Side-chain replacements in a nanobody directed at an archaeal plasmid stabilization protein

The target was a plasmid stabilization protein from Archaea, or possibly one domain of it: MSYEVLIAAEINEFLQNRSGKTRGIIKENLKKLEENPYPGGGPGDRERLPLKGEKRFRMHIGGTWTAFYSILEDEREIRISEILPIGEAHKKYGY

The starting binder was a nanobody (VHH): EVQLVESGGGVVQPGGSLRLSCVASRIISSDRYMAWYRQTPGNQRDWLATIGGDGDTYYADSVKGRFTVSRDNAKNTVYLQMNSLRPEDTALYYCRDLSKGYWGQGTLVTVSS

Backbone model:
């Protein structure tokens, strides 16, 4: 059972403004969520955020980027809500 | 390889209750996400509930308020408490280790008068 990864238009625009190498690395890593978006099953790059009431997660990408996402099981969708440099992610969300 | 074994299925009248258990053959780390699904013949498996390592729980709208997922990590067991059962809840119920993608073999629940 696999998931569809959905990227909002503004995030897709962000990706288009990256170098082809960077865009490729980010997309390759986001594709991993299609197979397994949940923490605890492999590399320690995925983690649930401590926000109450929402199933919201983050994925570290290459030590450089952090992608934030939600898992919608009824729809079998992963919705990417943000992609930030890891330092900015830490500042914004405190982890 | 981890095996998941569901139990607790049976025949119950509408409005009744059942508690399903899912026992893992090996210790499952407390950070694993575990879920319950159900399936009727000819249909895809429907997601019902998820429980995470911190005890966070999530439910499909169709079962919210009637079903409760819980876990006992010392026993490698996940439970599904099903209340106010309806005939449309009749299905084969599966446990799944979402973190690893493993499925159990299922336990049959029949709700009929």
């Amino acid at each position: 059972m696999s998931y569809e990864v959905l990227i909002a238009a503004e995030i897709n625009e962000f990706l288009q403004n990256r170098s082809g190498k960077t865009r490729g690395i980010i997309k390759e890593n986001l594709k991993k969520l299609e197979e397994n978006p949940y923490p605890g099953g492999g590399p320690g790059d995925r983690e649930r955020l401590p926000l109450k009431g929402e199933k919201r997660f983050r994925m570290h990408i290459g030590g450089t980027w952090t992608a934030f996402y939600s898992i919608l099981e009824d729809e079998r969708e992963i919705r990417i809500s943000e992609i930030l440099p890891i330092g900015e992610a830490h500042k914004k969300y405190g982890y | 390889e981890v095996q998941l074994v569901e139990s607790g299925g049976g025949v119950v009248q509408p409005g009744g209750s059942l508690r399903l258990s899912c026992v893992a053959s090996r210790i499952i780390s407390s950070d694993r996400y575990m879920a319950w699904y159900r399936q009727t013949p000819g249909n895809q498996r429907d997601w019902l509930a998820t429980i995470g390592g911190d005890g966070d729980t999530y439910y499909a709208d169709s079962v919210k308020g009637r079903f409760t997922v819980s876990r006992d990590n010392a026993k490698n067991t996940v439970y599904l408490q099903m209340n106010s059962l309806r005939p449309e809840d009749t299905a084969l119920y599966y446990c799944r280790d979402l973190s690893k993608g493993y499925w159990g073999q299922g336990t049959l629940v029949t709700v009929s008068s």

Residues were numbered sequentially along each chain, not by an antibody scheme. The target site comprised loop residues M1, Y3, N36, Y38 to G41 and K55, strand residues R48, F57, I71 and L72, and helical residues E73 and D74. All structures and binding effects were computed rather than measured, and may be mistaken.

Initially, all three variable loops (CDRs) of the binder reached this surface. In CDR1, Y33 lay against target Y38, P39 and F57. In CDR2, D54 and D56 formed salt bridges with target R48, while CDR3 residues L98 to K100 followed the target loop from N36 to G41. Framework residue W47 rested on target E73 and D74. Each mutant was made from, and compared with, the best binder so far, termed the reference.

1. With D56->L/Y58->Q, the binder was expected to bind more tightly. In CDR2, L56 gave up the salt bridge to target R48 but lay against both R48 and K55, whose long hydrocarbon stems can suit a nonpolar partner. Position 58 left target K55 and just reached I71. In CDR3, L98 gained a backbone hydrogen bond to target N36, and K100 lost its bond to G41. Both replacements entered the reference, their separate contributions unresolved.

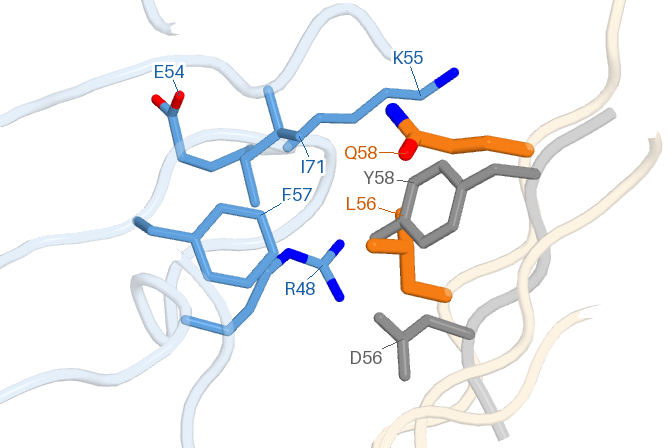
D56->L/Y58->Q near target R48, K55 and I71, with old side chains gray, new ones orange and target residues blue. Here and below, any dashes link polar atoms that lie close in one sampled model; the text follows the consensus of the predictions, so the two can differ.

2. Incorporating R96->V/S99->Q was predicted to reduce affinity sharply, and no reliable binding pose emerged. In CDR3, R96 had only grazed target M1, whereas S99 had hydrogen-bonded to N36 and the P39 backbone while resting on G40. Glutamine may have been too long for this close approach, although the loss of R96 could also have mattered.

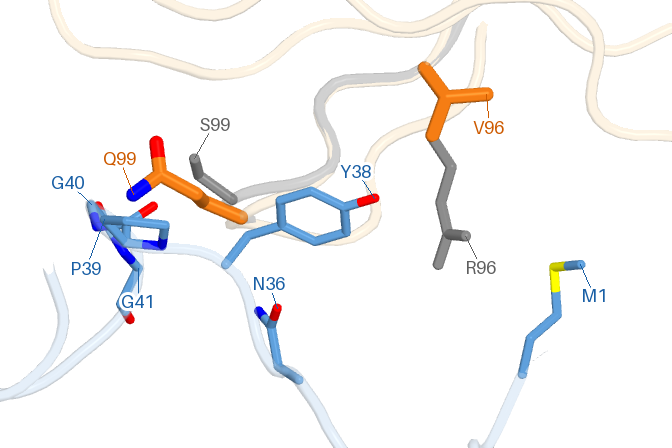
R96->V/S99->Q overlaid on the reference pose, near target M1, N36, P39 and G40.

3. L56->Y on the binder raised predicted binding above that of the reference. The tyrosine kept contact with target R48 and K55 and extended to F57, suggesting that an aromatic ring covered this patch better. Nearby, binder T50 met target Y38, T57 gained a backbone hydrogen bond to K55, and Q58 bonded to the I71 backbone. This mutant became the reference.

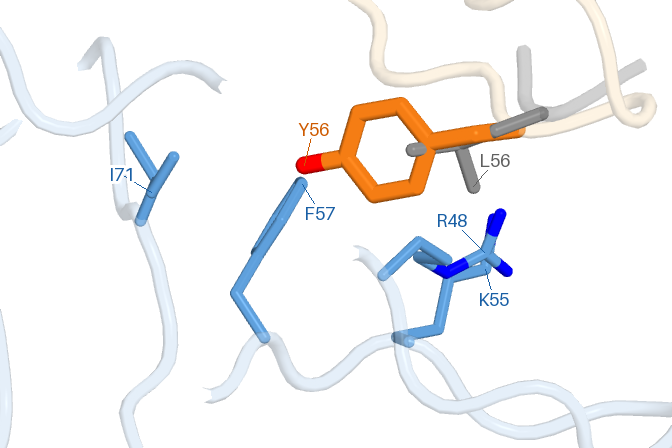
L56->Y among target R48, K55, F57 and I71.

4. Against this target, Y33->W/Y56->D/S99->G was a probable impairment, and a large one. The binder could not be placed with confidence. The replacements altered both tyrosines that had met target F57 and removed the serine hydroxyl beside P39, so no single change could be blamed.

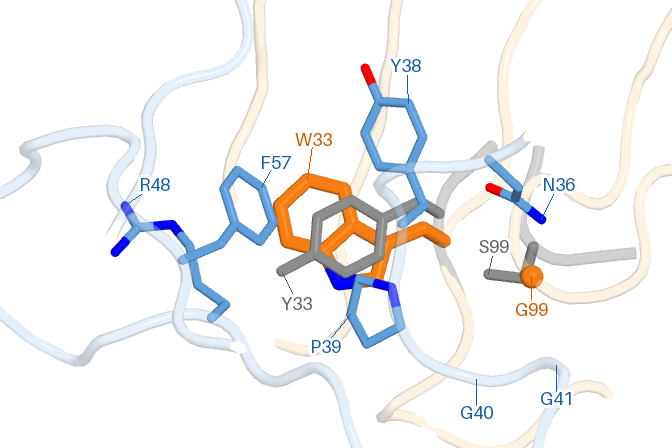
Y33->W/S99->G with target N36, Y38, P39 and F57.

5. The binder was altered by Y59->K/S99->N, and its modelled grip loosened greatly, leaving no dependable pose. Y59 in CDR2 had made only marginal contact with target D74. The bulkier amide at position 99 may have fitted poorly against target P39 and G40, but its effect was not isolated.

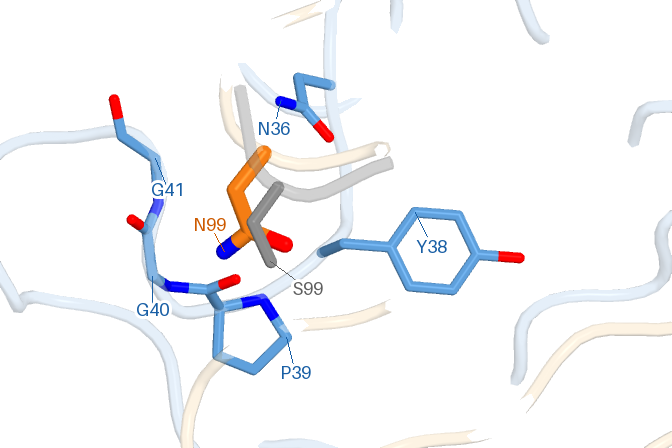
S99->N superimposed on the reference pose, beside target N36, P39 and G40.

6. Carrying T57->Y/L98->G, the binder was severely impaired in predicted binding. Position 57 lost its backbone hydrogen bond to target K55, and position 98 lost both its bond to N36 and its packing against Y38. Glycine offered no side chain to cover that ring and may also have made CDR3 more flexible.

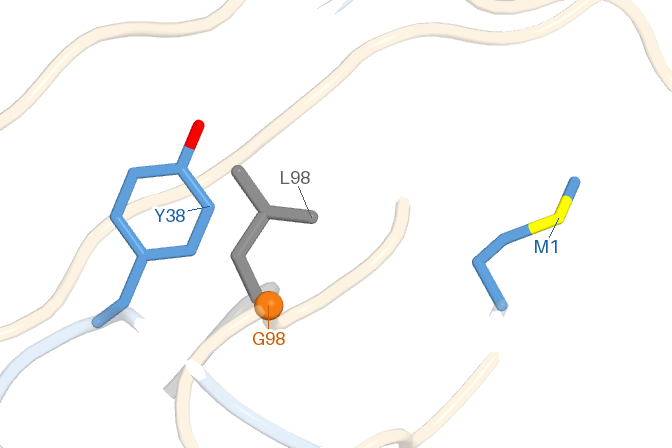
L98->G beside target M1 and Y38.

7. With D31->L/T50->S, the binder was expected to bind far less tightly. Position 31 in CDR1 lost its faint contact with target P39 and G40. S50, lacking the threonine methyl group, scarcely reached target Y38, and binder Q58 lost its bonds to the I71 and E73 backbone. Poorer packing may thus have unsettled CDR2, though L31 could have contributed.

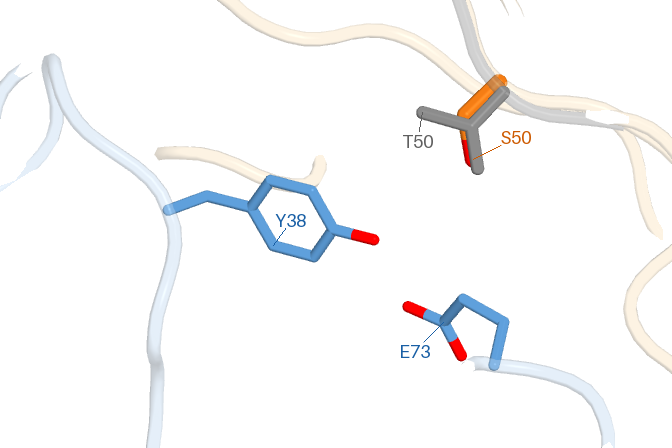
T50->S beside target Y38 and E73.

8. Incorporating Y56->W was predicted to reduce affinity. Tryptophan still met target R48 and F57 but no longer K55. Binder T50 and D54 lost their packing, and T57 its bond to target K55, suggesting that the larger ring disturbed the fit of its neighbours.

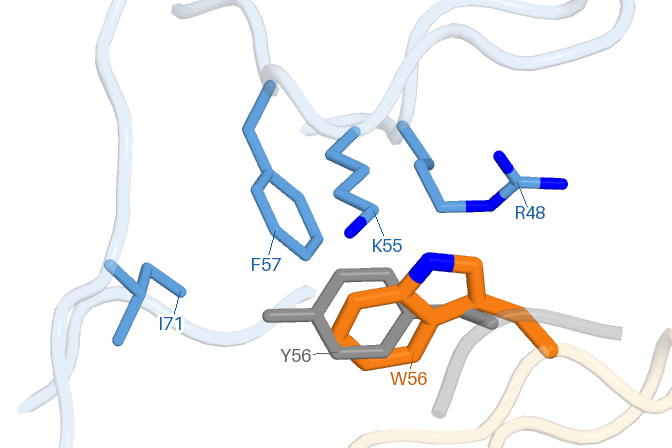
Y56->W among target R48, K55, F57 and I71.

9. D54->W on the binder brought computed binding far below that of the reference. W54 lay against target P50 and made a backbone hydrogen bond to R48, but the salt bridge was gone. The new contacts apparently could not substitute for a carboxylate facing the arginine.

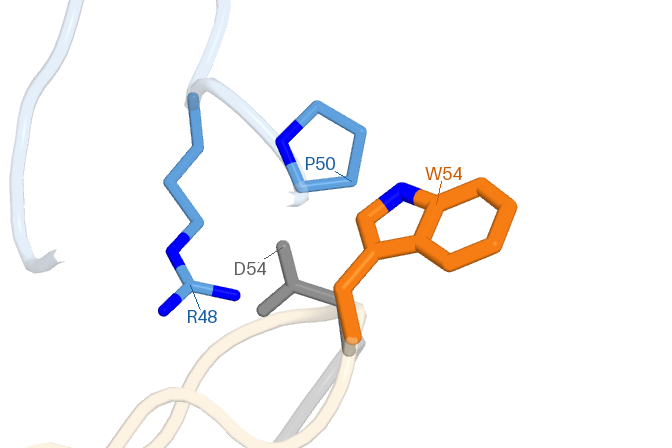
D54->W beside target R48 and P50.

10. For binding to the target, R32->K probably made little difference. This CDR1 arginine had only brushed target G40 in the reference, and lysine kept the charge without making any persistent contact, consistent with a peripheral position. R32 was retained.

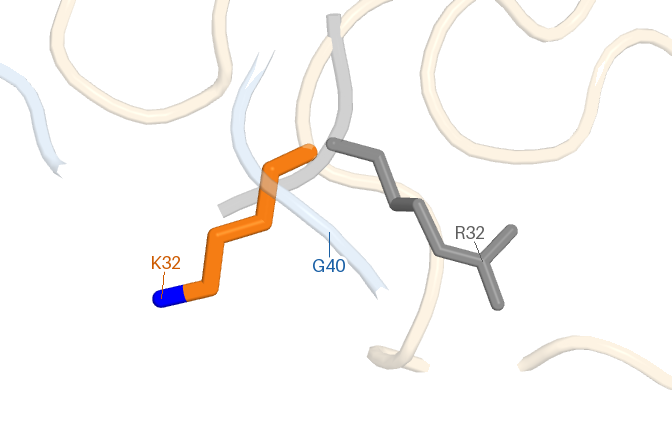
R32->K near target G40.

11. The binder was altered by Y33->E, which greatly loosened its predicted grip. No trustworthy pose remained. Tyrosine had rested against target Y38, P39 and F57, and glutamate presumably both removed that ring packing and brought a charge to a largely nonpolar surface.

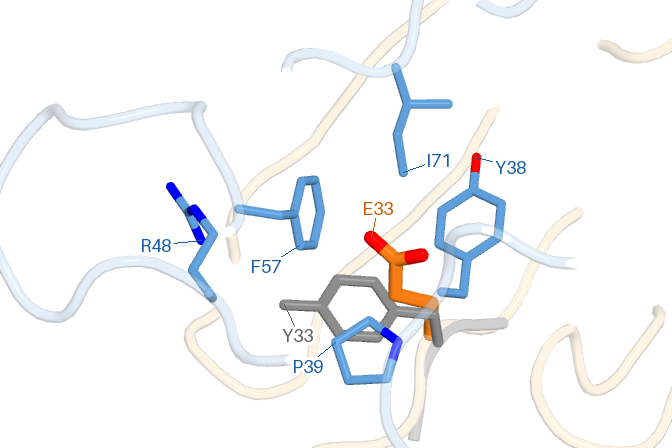
Y33->E overlaid on the reference pose, with target Y38, P39 and F57.

12. Carrying T50->V, the binder was essentially unchanged in predicted binding. Valine, similar in shape to threonine, preserved the contact with target Y38, so the hydroxyl appeared dispensable. Binder W47 lost contact with target D74 at no evident cost. The reference stayed as it was.

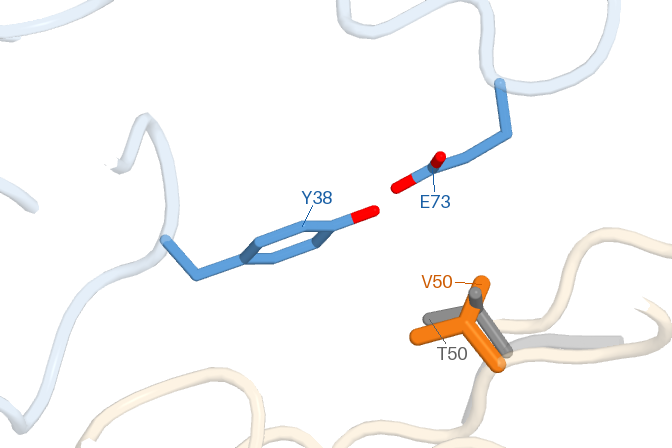
T50->V beside target Y38 and E73.

13. With T50->V/T57->W/L98->Q, the binder was expected to bind more tightly. V50 still met target Y38, and W57 kept the backbone bond to K55. Q98 preserved the contacts of leucine with target N36 and Y38 while adding a hydrogen bond to E73, a natural partner for an amide. That bond was a plausible source of the gain, since V50 alone had been neutral, but W57 could not be excluded. All three replacements entered the reference.

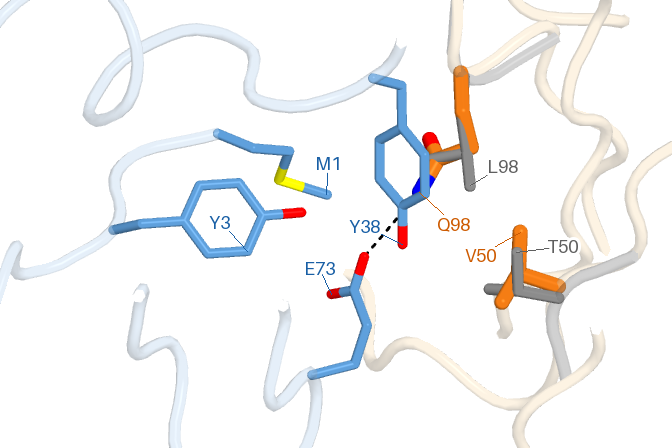
T50->V/L98->Q with target M1, Y3, Y38 and E73.

14. Incorporating Y56->E was predicted to reduce affinity greatly. Glutamate formed a salt bridge with target R48 but relinquished K55 and F57. Binder D54 also lost packing, and W57 and Q58 lost their bonds to target K55 and I71, respectively. Broad surface coverage seemed to matter more here than complementary charge.

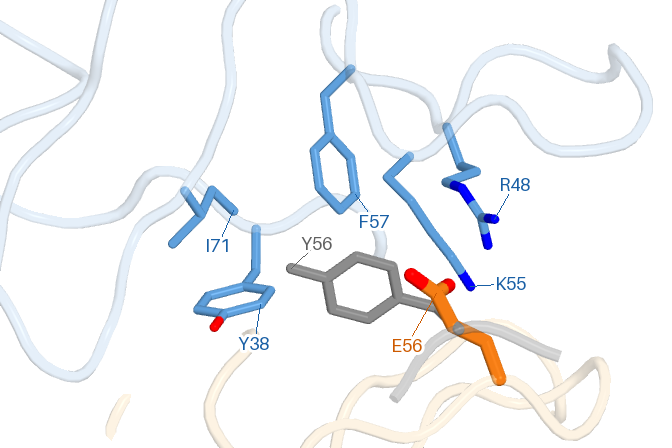
Y56->E among target R48, K55, F57 and I71.

15. R96->W/K100->R on the binder lowered predicted binding steeply, and the complex could not be modelled reliably. R96 had lightly touched target M1, and K100 had lain against G41. These modest contacts did not explain so large a loss.

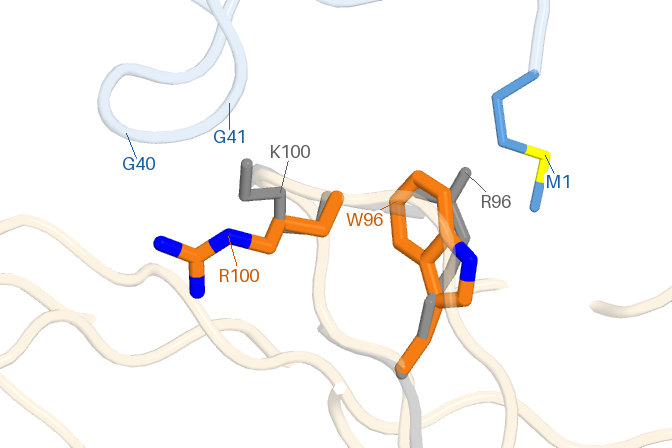
R96->W/K100->R superimposed on the reference pose, near target M1, G40 and G41.

16. Against the target, the reversion Q58->Y was a probable impairment. Tyrosine returned to target K55, giving up the packing of glutamine against E73 and its hydrogen bonds to the I71 and E73 backbone. An amide therefore seemed better suited to this accessible stretch of main chain.

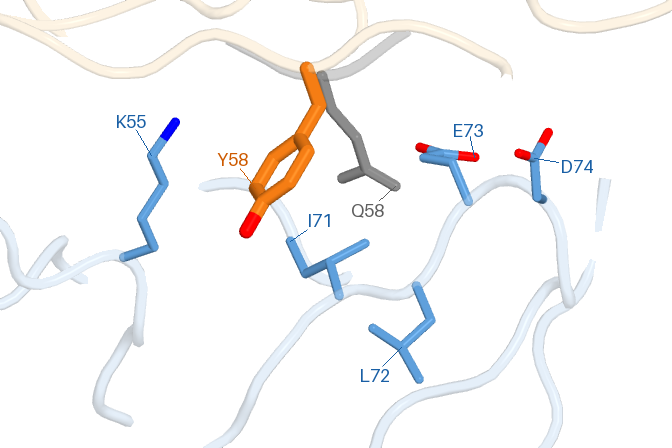
Q58->Y with target K55, I71 and E73.

17. The binder was altered by Y33->W/D54->Y/Y56->R, and its computed grip became much looser, with no credible pose. The acidic partner of target R48 was removed, a positive charge was introduced beside that arginine, and the ring at position 33 was enlarged. Any of these could have contributed.

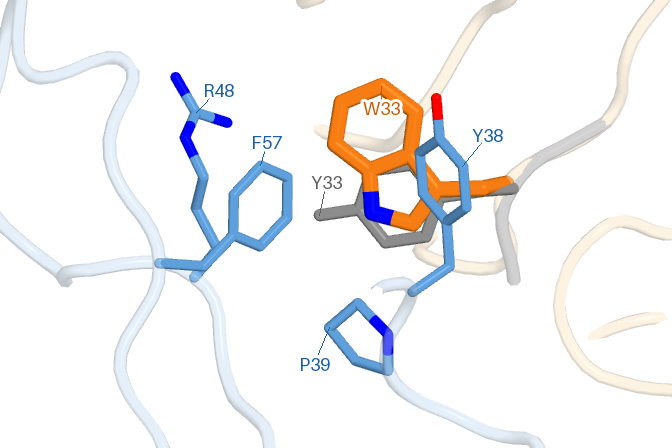
Y33->W overlaid on the reference pose, with target Y38, P39, R48 and F57.

18. Carrying Y33->W/Q58->Y/S99->G, the binder was strongly impaired in modelled binding. W33 kept the contacts of tyrosine and added target R48, but G99 lost P39 and G40, and Y58 again exchanged its hydrogen bonds for contact with K55. Binder D54, Y56 and W57 also lost contacts. The decline exceeded that for Q58->Y alone, implicating W33, G99 or both.

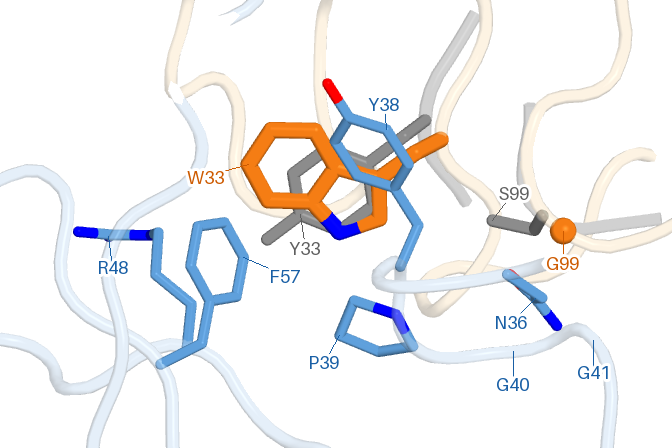
Y33->W/S99->G with target Y38, P39, G40, R48 and F57.

19. With V50->W, the binder was expected to bind much less tightly. Tryptophan reached target F57 as well as Y38, but binder Y56 lost F57, D54 lost its packing against R48, and Q58 its bond to I71. The large ring probably crowded the rest of CDR2.

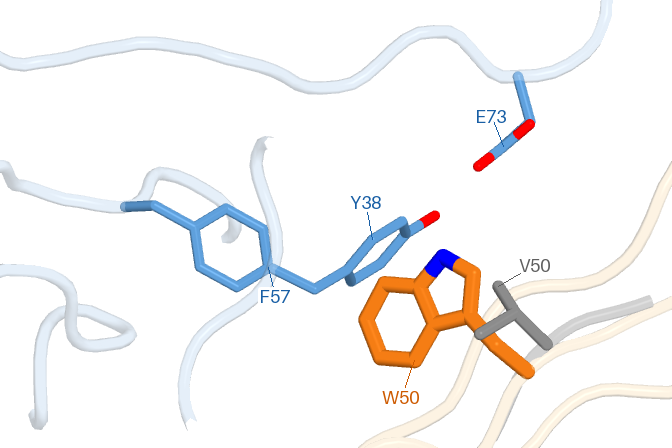
V50->W beside target Y38, F57 and E73.

The best design overall was mutant 13, which differed from the start by T50->V/D56->Y/T57->W/Y58->Q/L98->Q. It was predicted to bind far better than the starting nanobody, and its interface was modelled with confidence. Its sequence was: EVQLVESGGGVVQPGGSLRLSCVASRIISSDRYMAWYRQTPGNQRDWLAVIGGDGYWQYADSVKGRFTVSRDNAKNTVYLQMNSLRPEDTALYYCRDQSKGYWGQGTLVTVSS

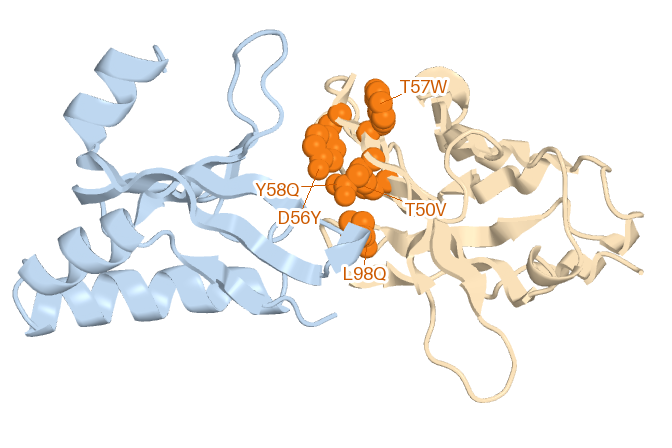
The final complex, with the target pale blue, the binder pale orange and side chains differing from the start as orange spheres.

Taken together, the predictions favored tyrosines at binder positions 33 and 56, the first covering target Y38, P39 and F57 and the second R48, K55 and F57. Around them, they favored aspartate at 54 to pair with target R48, glutamine at 58 to bond to the I71 and E73 backbone, and a small branched residue, valine or threonine, at 50 against Y38. In CDR3, the preferred design had glutamine at 98, spanning target Y38 and E73, and serine at 99 beside P39 and G40, although neither position was varied alone. Position 57 bonded through its backbone, and framework W47 and W103 added packing against target E73 and D74 and against M1, respectively.

The predictions disfavored tryptophan at binder positions 50, 54 and 56, acidic residues in place of Y33 or Y56, and every combination that replaced R96 or S99. A larger side chain often made a new contact while its neighbours lost theirs, so the favored residues were those that fitted their own patch and left the surrounding interface intact.